Editing a nanobody against a HindI-like C-terminal domain

The target was a bacterial protein annotated as containing a type I restriction enzyme HindI endonuclease subunit-like C-terminal domain. The site was mostly helical and rich in charged side chains, with a few hydrophobic residues and some loop at its edges. Every structure and every change in binding described here came from computation, not measurement.

Target sequence: MTFKKTEKEIIKAIVKYDEDAQKMGLSTYEYAFYTAVANNESAKELMGKDKLRELAVVLTETIRKNASIDWTIKENVRAKMKVAVKRLLRKYGYPPDMQLLATETVLKQAEKIAEEIVNND

The starting binder, a 122-residue nanobody: QVQLQESGGGSVQPGGSLTLSCAASGYAEGAVAMGWFRQAPGKENEGVAAITAFVGDTTYADSVKGRFTISRDNAKDTVYLRMNSLKPEDTAIYYCASLRRFRLDSRDVLYWGQGTQVTVSS

Folding the sequences together gives this model.
Amino acid sequence: MTFKKTEKEIIKAIVKYDEDAQKMGLSTYEYAFYTAVANNESAKELMGKDKLRELAVVLTETIRKNASIDWTIKENVRAKMKVAVKRLLRKYGYPPDMQLLATETVLKQAEKIAEEIVNND
Amino acid sequence: QVQLQESGGGSVQPGGSLTLSCAASGYAEGAVAMGWFRQAPGKENEGVAAITAFVGDTTYADSVKGRFTISRDNAKDTVYLRMNSLKPEDTAIYYCASLRRFRLDSRDVLYWGQGTQVTVSS
């Protein structure tokens, strides 16, 4: 059945995602941020895998420290988070022409898992 | 496999200073930071300070902020903890640690050193 085939494909993708995170020694949340910043060939070439991995871990902790239960709906809290993420990307030497896109991708990932990030302290 | 060796512990009077060193050998797969934890007699292990490998970001426990400084010499694979204005409550065994996350949580420790004693008393 097309529906059951789609469910099997979704489950297979989730299992592979978790396996890829484990291979890098990252939590599912850290890996989500890693993929957001590593989905850029010039960033991979310029910074390398290990530096992007450290960036992902530091991003996760920064988001956790600045998150509140209502951060996704309060504009001033979201703006503060955006500044913090931009500052980290700059500090790590992320390609300047891609920093805005990477910041928005990181924030979008954070919104998707906001409750789990806050609760996984 | 990773080996962490602390040195620089000892006894000092209140207000004194000490610098701890931690020499790392081997590769700590998954580590993003090095740090210091401490355990005083009868108390729980607590994080003291940590520093990241690439950019050298630092974090400190509130109890030591402004008095302790963590630093790193990548050429020597060595992390330092300079402790100023030492108090009797800083008396503890200090452990070097490699960390998989950038936070002061012992559950994130990948490898521990053997520990070095710091005693602050008159």

Numbering ran sequentially along each chain, with no antibody scheme. At the start, binder Thr52 and the backbone of residues 53 to 55, all in CDR2, hydrogen-bonded to target Glu54. Binder Val32 and Phe102 rested on target Val57 and Val58 respectively. Salt bridges joined binder Asp57, Arg101 and Arg103 to target Lys91, Glu30 and Asp121, in that order.

The first mutant, Arg100Asn in CDR3, was expected to bind the target more avidly than the starting design. The arginine had only grazed target Val57, and the asparagine made no lasting contact, but neighbouring binder Arg101 gained a hydrogen bond to the backbone of target Gly25. Removing a long, unpaired side chain may have let the loop settle. The edit was kept.

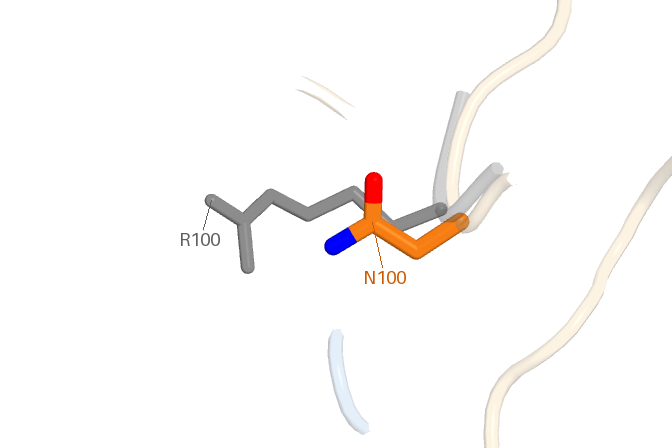
Arg100Asn, with the old side chain gray and the new one orange; target residues, blue in these close-ups, were too distant to draw. Dashes in these pictures mark polar contacts in a single prediction; the description keeps to bonds found in a majority of the models.

Logged Phe102Leu, in CDR3. Predicted affinity for the target worsened. The phenylalanine had packed against target Val58, whereas leucine only brushed Val57 and Glu61. Binder Asp57 also lost its packing on target Lys91, and binder Arg103 its packing on Glu61, suggesting a loosening beyond the edited position.

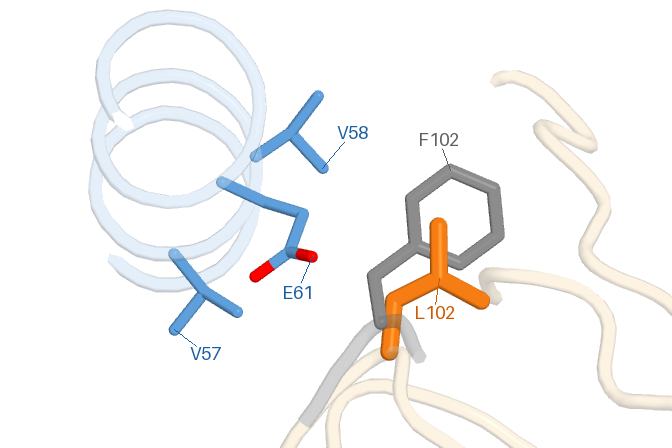
Phe102Leu beside target Val57, Val58 and Glu61.

The Thr52Ile/Arg101Lys mutant showed greatly reduced binding in the prediction, and could not be placed reliably on the target. Thr52 had hydrogen-bonded to target Glu54, which an isoleucine side chain cannot do. Arg101 had held both target Glu30 and the Gly25 backbone, harder work for lysine's single amino group. This mutant could not separate the two effects.

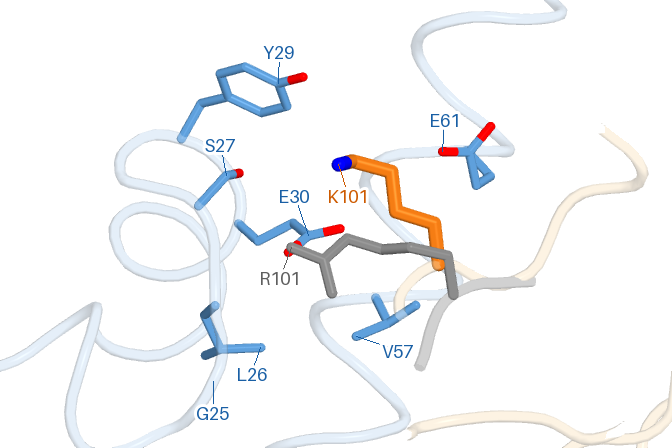
Arg101Lys with nearby target residues, including Gly25 and Glu30.

With Thr59Ile, in CDR2, the binder was expected to bind about as avidly as the best design so far. Both side chains made only glancing contact with target Lys65, so extra hydrophobicity apparently had little to work on. Thr59 stayed.

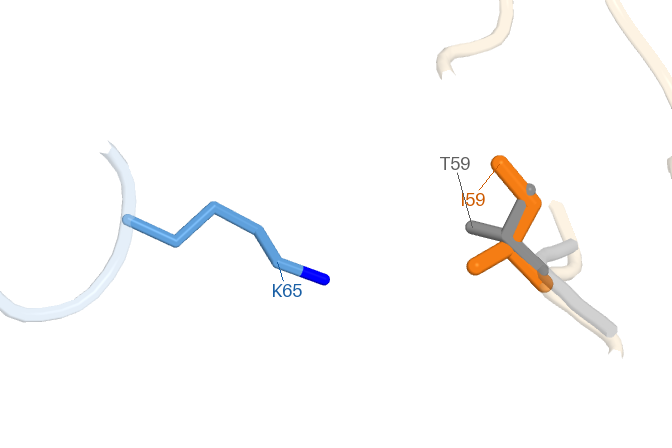
Thr59Ile beside target Lys65.

Next came Ala53Ile, in CDR2, and predicted affinity improved. Both residues hydrogen-bonded to target Glu54 through the backbone, so the contacts did not explain the gain. The edit joined Arg100Asn in the best design so far.

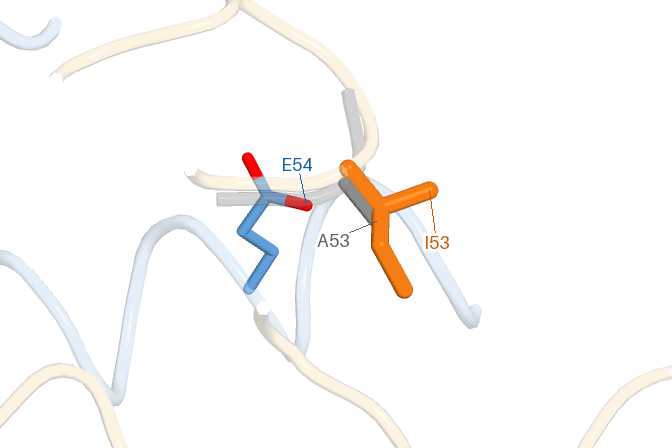
Ala53Ile beside target Glu54.

The Thr52Ile mutant, this time a single edit, showed far weaker modelled binding and no dependable pose. Threonine had both packed on target Glu54 and hydrogen-bonded to it. Isoleucine is similarly branched but larger and has no hydroxyl, so it probably crowded the carboxylate while denying it a partner. This edit was thus enough for a large drop without Arg101Lys.

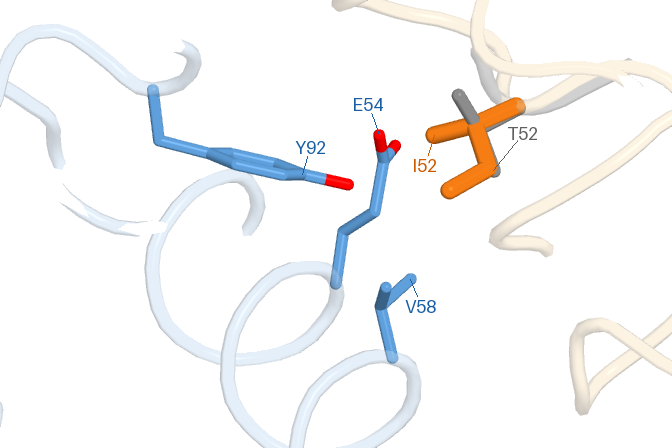
Thr52Ile laid onto the earlier design's pose, with target Glu54, Val58 and Tyr92.

The binder with Arg103Ser, in CDR3, was predicted to bind less avidly than the best design so far. By this stage the arginine formed a salt bridge with target Glu61. Serine, short and neutral, held no steady contact, suggesting that the position needed reach and positive charge.

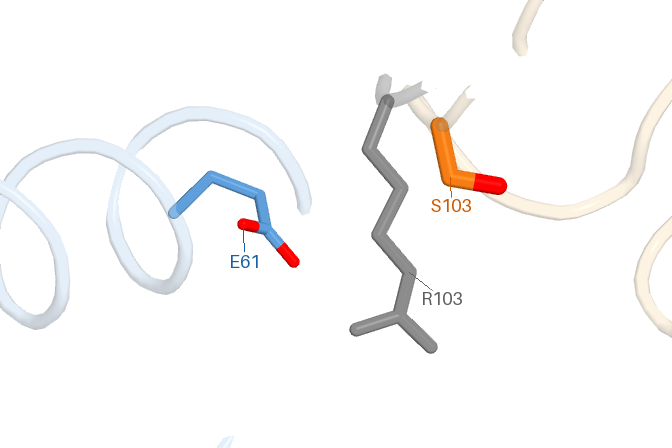
Arg103Ser beside target Glu61.

Logged Asn100Trp. Computed affinity worsened sharply. The asparagine had lain lightly against target Arg53 and Val57, and with tryptophan no trustworthy complex emerged. Since asparagine had also outdone arginine here, the position seemed to have little room for bulk.

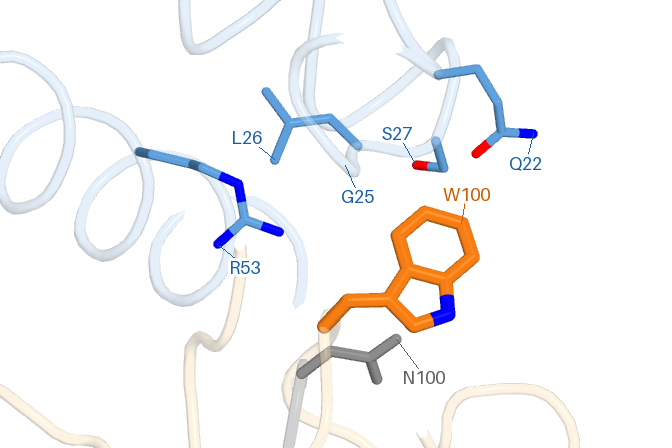
Asn100Trp near target Gln22, Gly25, Leu26, Ser27 and Arg53.

The Val32Ile/Thr52Asp mutant showed much lower predicted binding, and its placement was uncertain. Val32, in CDR1, had packed on target Glu54 and Val57, and isoleucine added bulk there. Aspartate replaced the hydroxyl that bonded to Glu54 with a like charge. Repulsion was a plausible cause, although neither edit was tested alone.

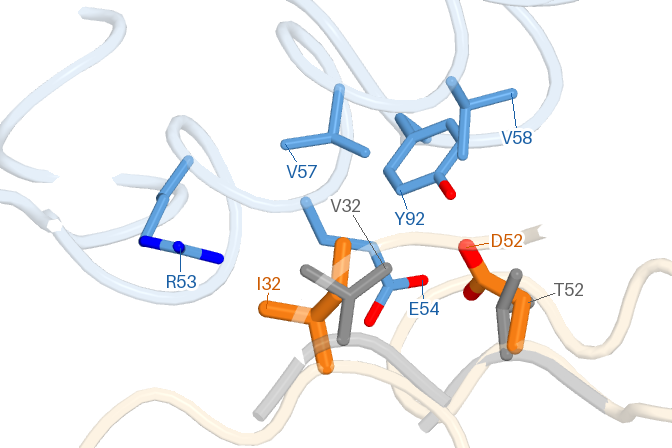
Val32Ile/Thr52Asp laid onto the earlier design's pose, around target Glu54, Val57 and Val58.

With Phe102Asp, the binder was expected to bind about as avidly as the best design so far. In that design the ring only skimmed target Val57, Val58 and Glu61. Aspartate packed on Val58 and binder Arg101 gained packing on Val57, perhaps offsetting the new charge's closeness to target Glu61. An aromatic ring was apparently dispensable, though why aspartate was tolerated when leucine had not been remained unclear. Phe102 stayed.

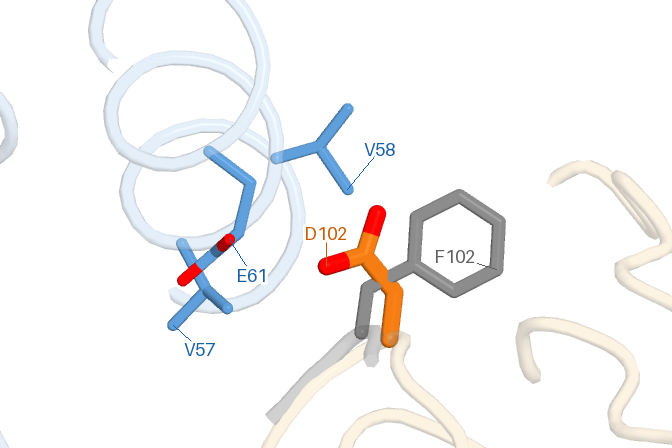
Phe102Asp beside target Val57, Val58 and Glu61.

For Ile53Asn, predicted affinity was roughly maintained. The backbone hydrogen bond to target Glu54 persisted, and binder Val32 gained packing on target Arg53. With a polar residue doing about as well, isoleucine's earlier advantage over alanine was unlikely to be simply hydrophobic. Ile53 was retained.

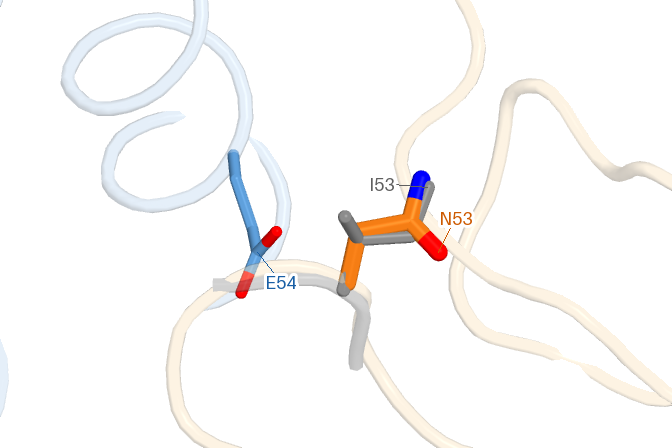
Ile53Asn beside target Glu54.

The Gly30Trp/Val32His mutant, with both edits in CDR1, showed reduced binding in the model. Gly30 had made a backbone hydrogen bond to target Arg53, whereas tryptophan lay across target Lys23, Met24 and Gly25. His32 bonded to the Gly25 backbone and packed on Arg53 and Val57, giving up valine's contact with Glu54. Elsewhere, binder Phe54 lost its packing on target Lys51, and binder Arg103 its salt bridge with Glu61. The two larger residues may have shifted the binder, gaining local contacts at the expense of distant ones.

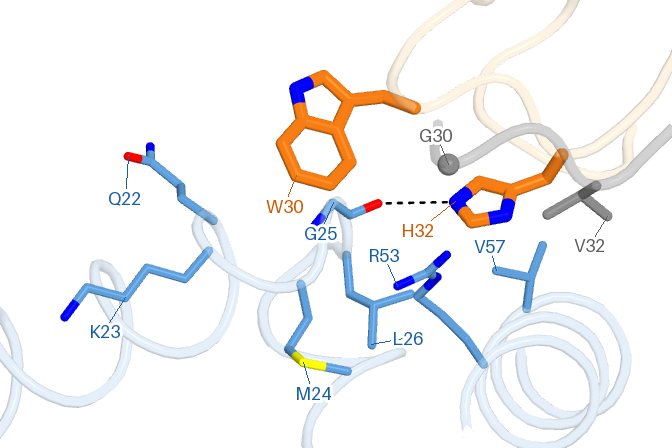
Gly30Trp/Val32His near target Gln22 to Leu26, Arg53 and Val57.

The binder with Gly30His/Asp105Arg was predicted to bind more avidly than the best design so far. His30 kept glycine's backbone bond to target Arg53, added a hydrogen bond to the Lys23 backbone, and packed on Met24, Gly25 and Arg53. In CDR3, Asp105 had lacked a steady partner, but Arg105 formed a salt bridge with target Asp121. Binder Arg107 also paired with Asp121, and Arg103 bonded to its backbone. The charge reversal plausibly suited this acidic end of the target, but neither edit could be credited alone. Both were carried forward.

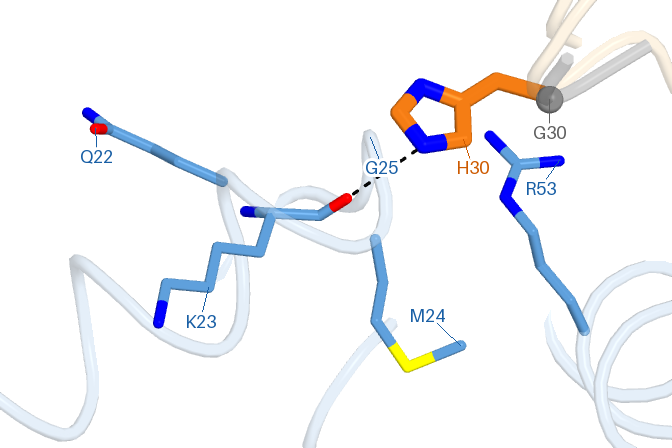
Gly30His near target Gln22, Lys23, Met24, Gly25 and Arg53.

Logged Val55Ala, in CDR2. Modelled affinity was about the same. Alanine still packed on target Lys91 and Tyr92, as valine had, and made a backbone hydrogen bond to Glu54, while binder Arg103 lost its bond to the Asp121 backbone. A small side chain seemed sufficient, but offered no clear gain, so Val55 stayed.

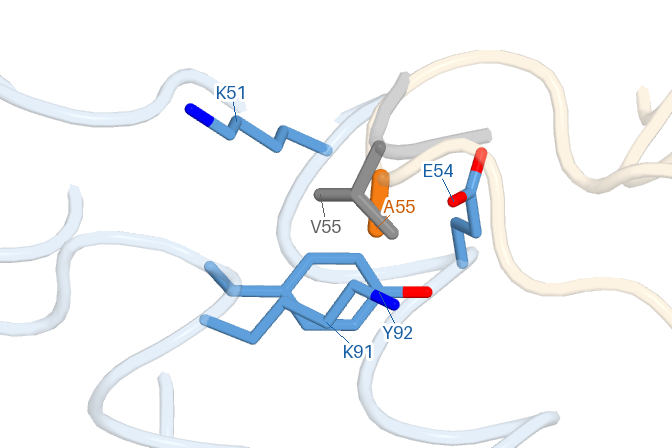
Val55Ala among target Lys51, Glu54, Lys91 and Tyr92.

The Val55Phe/Thr59Tyr mutant showed reduced predicted binding. Phe55 kept valine's contact with target Tyr92, exchanged Lys91 for Lys51 and bonded to Glu54 through its backbone. Tyr59 packed on target Lys65, which threonine had hardly reached, and binder Asp57 gained a hydrogen bond to Tyr92. These contacts did not account for the decline, nor show which ring was responsible.

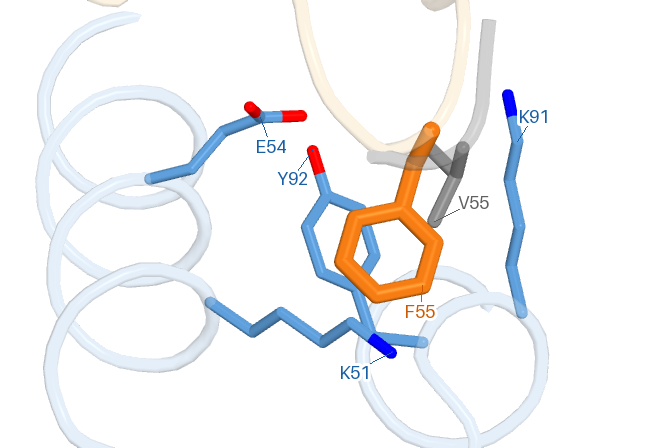
Val55Phe among target Lys51, Glu54, Lys91 and Tyr92.

With Thr52Arg, the binder was expected to bind less avidly than the best design so far. Arginine replaced threonine's hydrogen bond and packing on target Glu54 with salt bridges to Glu54 and Glu61. Binder His30 gained a bond to the target Met24 backbone, and Arg101 packed on Val57. However, binder Ile53 lost its backbone bond to Glu54, Val32 came off Val57, and His30 came off Gly25. The charge was complementary, but the long side chain probably disturbed the close fit around Glu54.

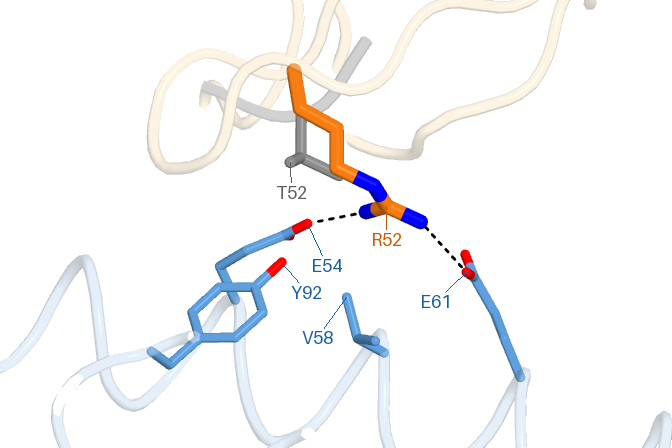
Thr52Arg among target Glu54, Val58, Glu61 and Tyr92.

Logged Thr52Asn. Predicted affinity fell steeply, and no credible pose was found. Asparagine can donate hydrogen bonds, yet it did not stand in for threonine at target Glu54. The position appeared to depend on the size and placement of threonine's hydroxyl and methyl groups, beyond polarity alone.

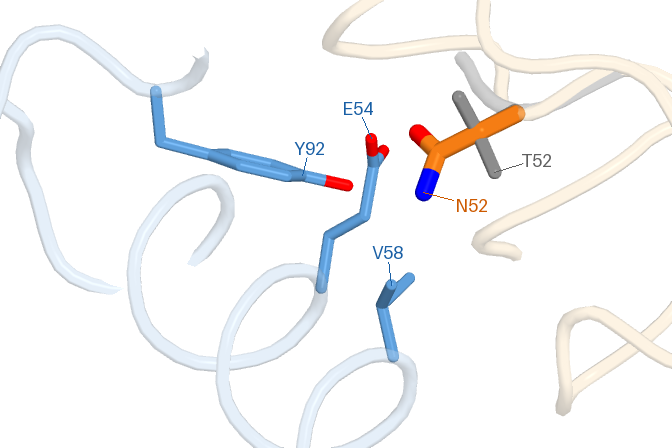
Thr52Asn laid onto the earlier design's pose, with target Glu54, Val58 and Tyr92.

The best design overall carried Gly30His/Ala53Ile/Arg100Asn/Asp105Arg. It was predicted to bind far better than the start, with moderate confidence in the modelled interface.

Final sequence: QVQLQESGGGSVQPGGSLTLSCAASGYAEHAVAMGWFRQAPGKENEGVAAITIFVGDTTYADSVKGRFTISRDNAKDTVYLRMNSLKPEDTAIYYCASLNRFRLRSRDVLYWGQGTQVTVSS

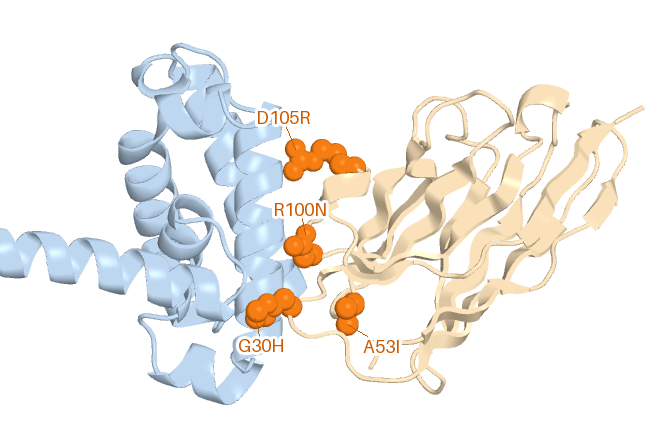
The whole final complex, with the target pale blue, the binder pale orange and the side chains that differ from the start as orange spheres.

Above all, the predictions favored a close fit around target Glu54, supplied by binder Thr52, the backbones of residues 53 and 54, and packing from Val32 and Phe54. Every mutant that replaced Thr52 fared worse, even the one with a complementary charge. Isoleucine or asparagine suited binder position 53, and a small valine or alanine at 55 sufficed against target Lys91 and Tyr92, alongside the salt bridge from binder Asp57.

Around that core, the predictions favored arginines facing the target's acids: binder Arg101 at Glu30, Arg103 at Glu61, and Arg105 and Arg107 at Asp121. They also favored binder His30 against target Lys23 to Gly25, though only tested together with Arg105, and a compact asparagine at binder position 100. They argued against bulk at 100, leucine at 102, serine at 103, and paired large rings at 30 and 32 or at 55 and 59, even where those rings made new contacts.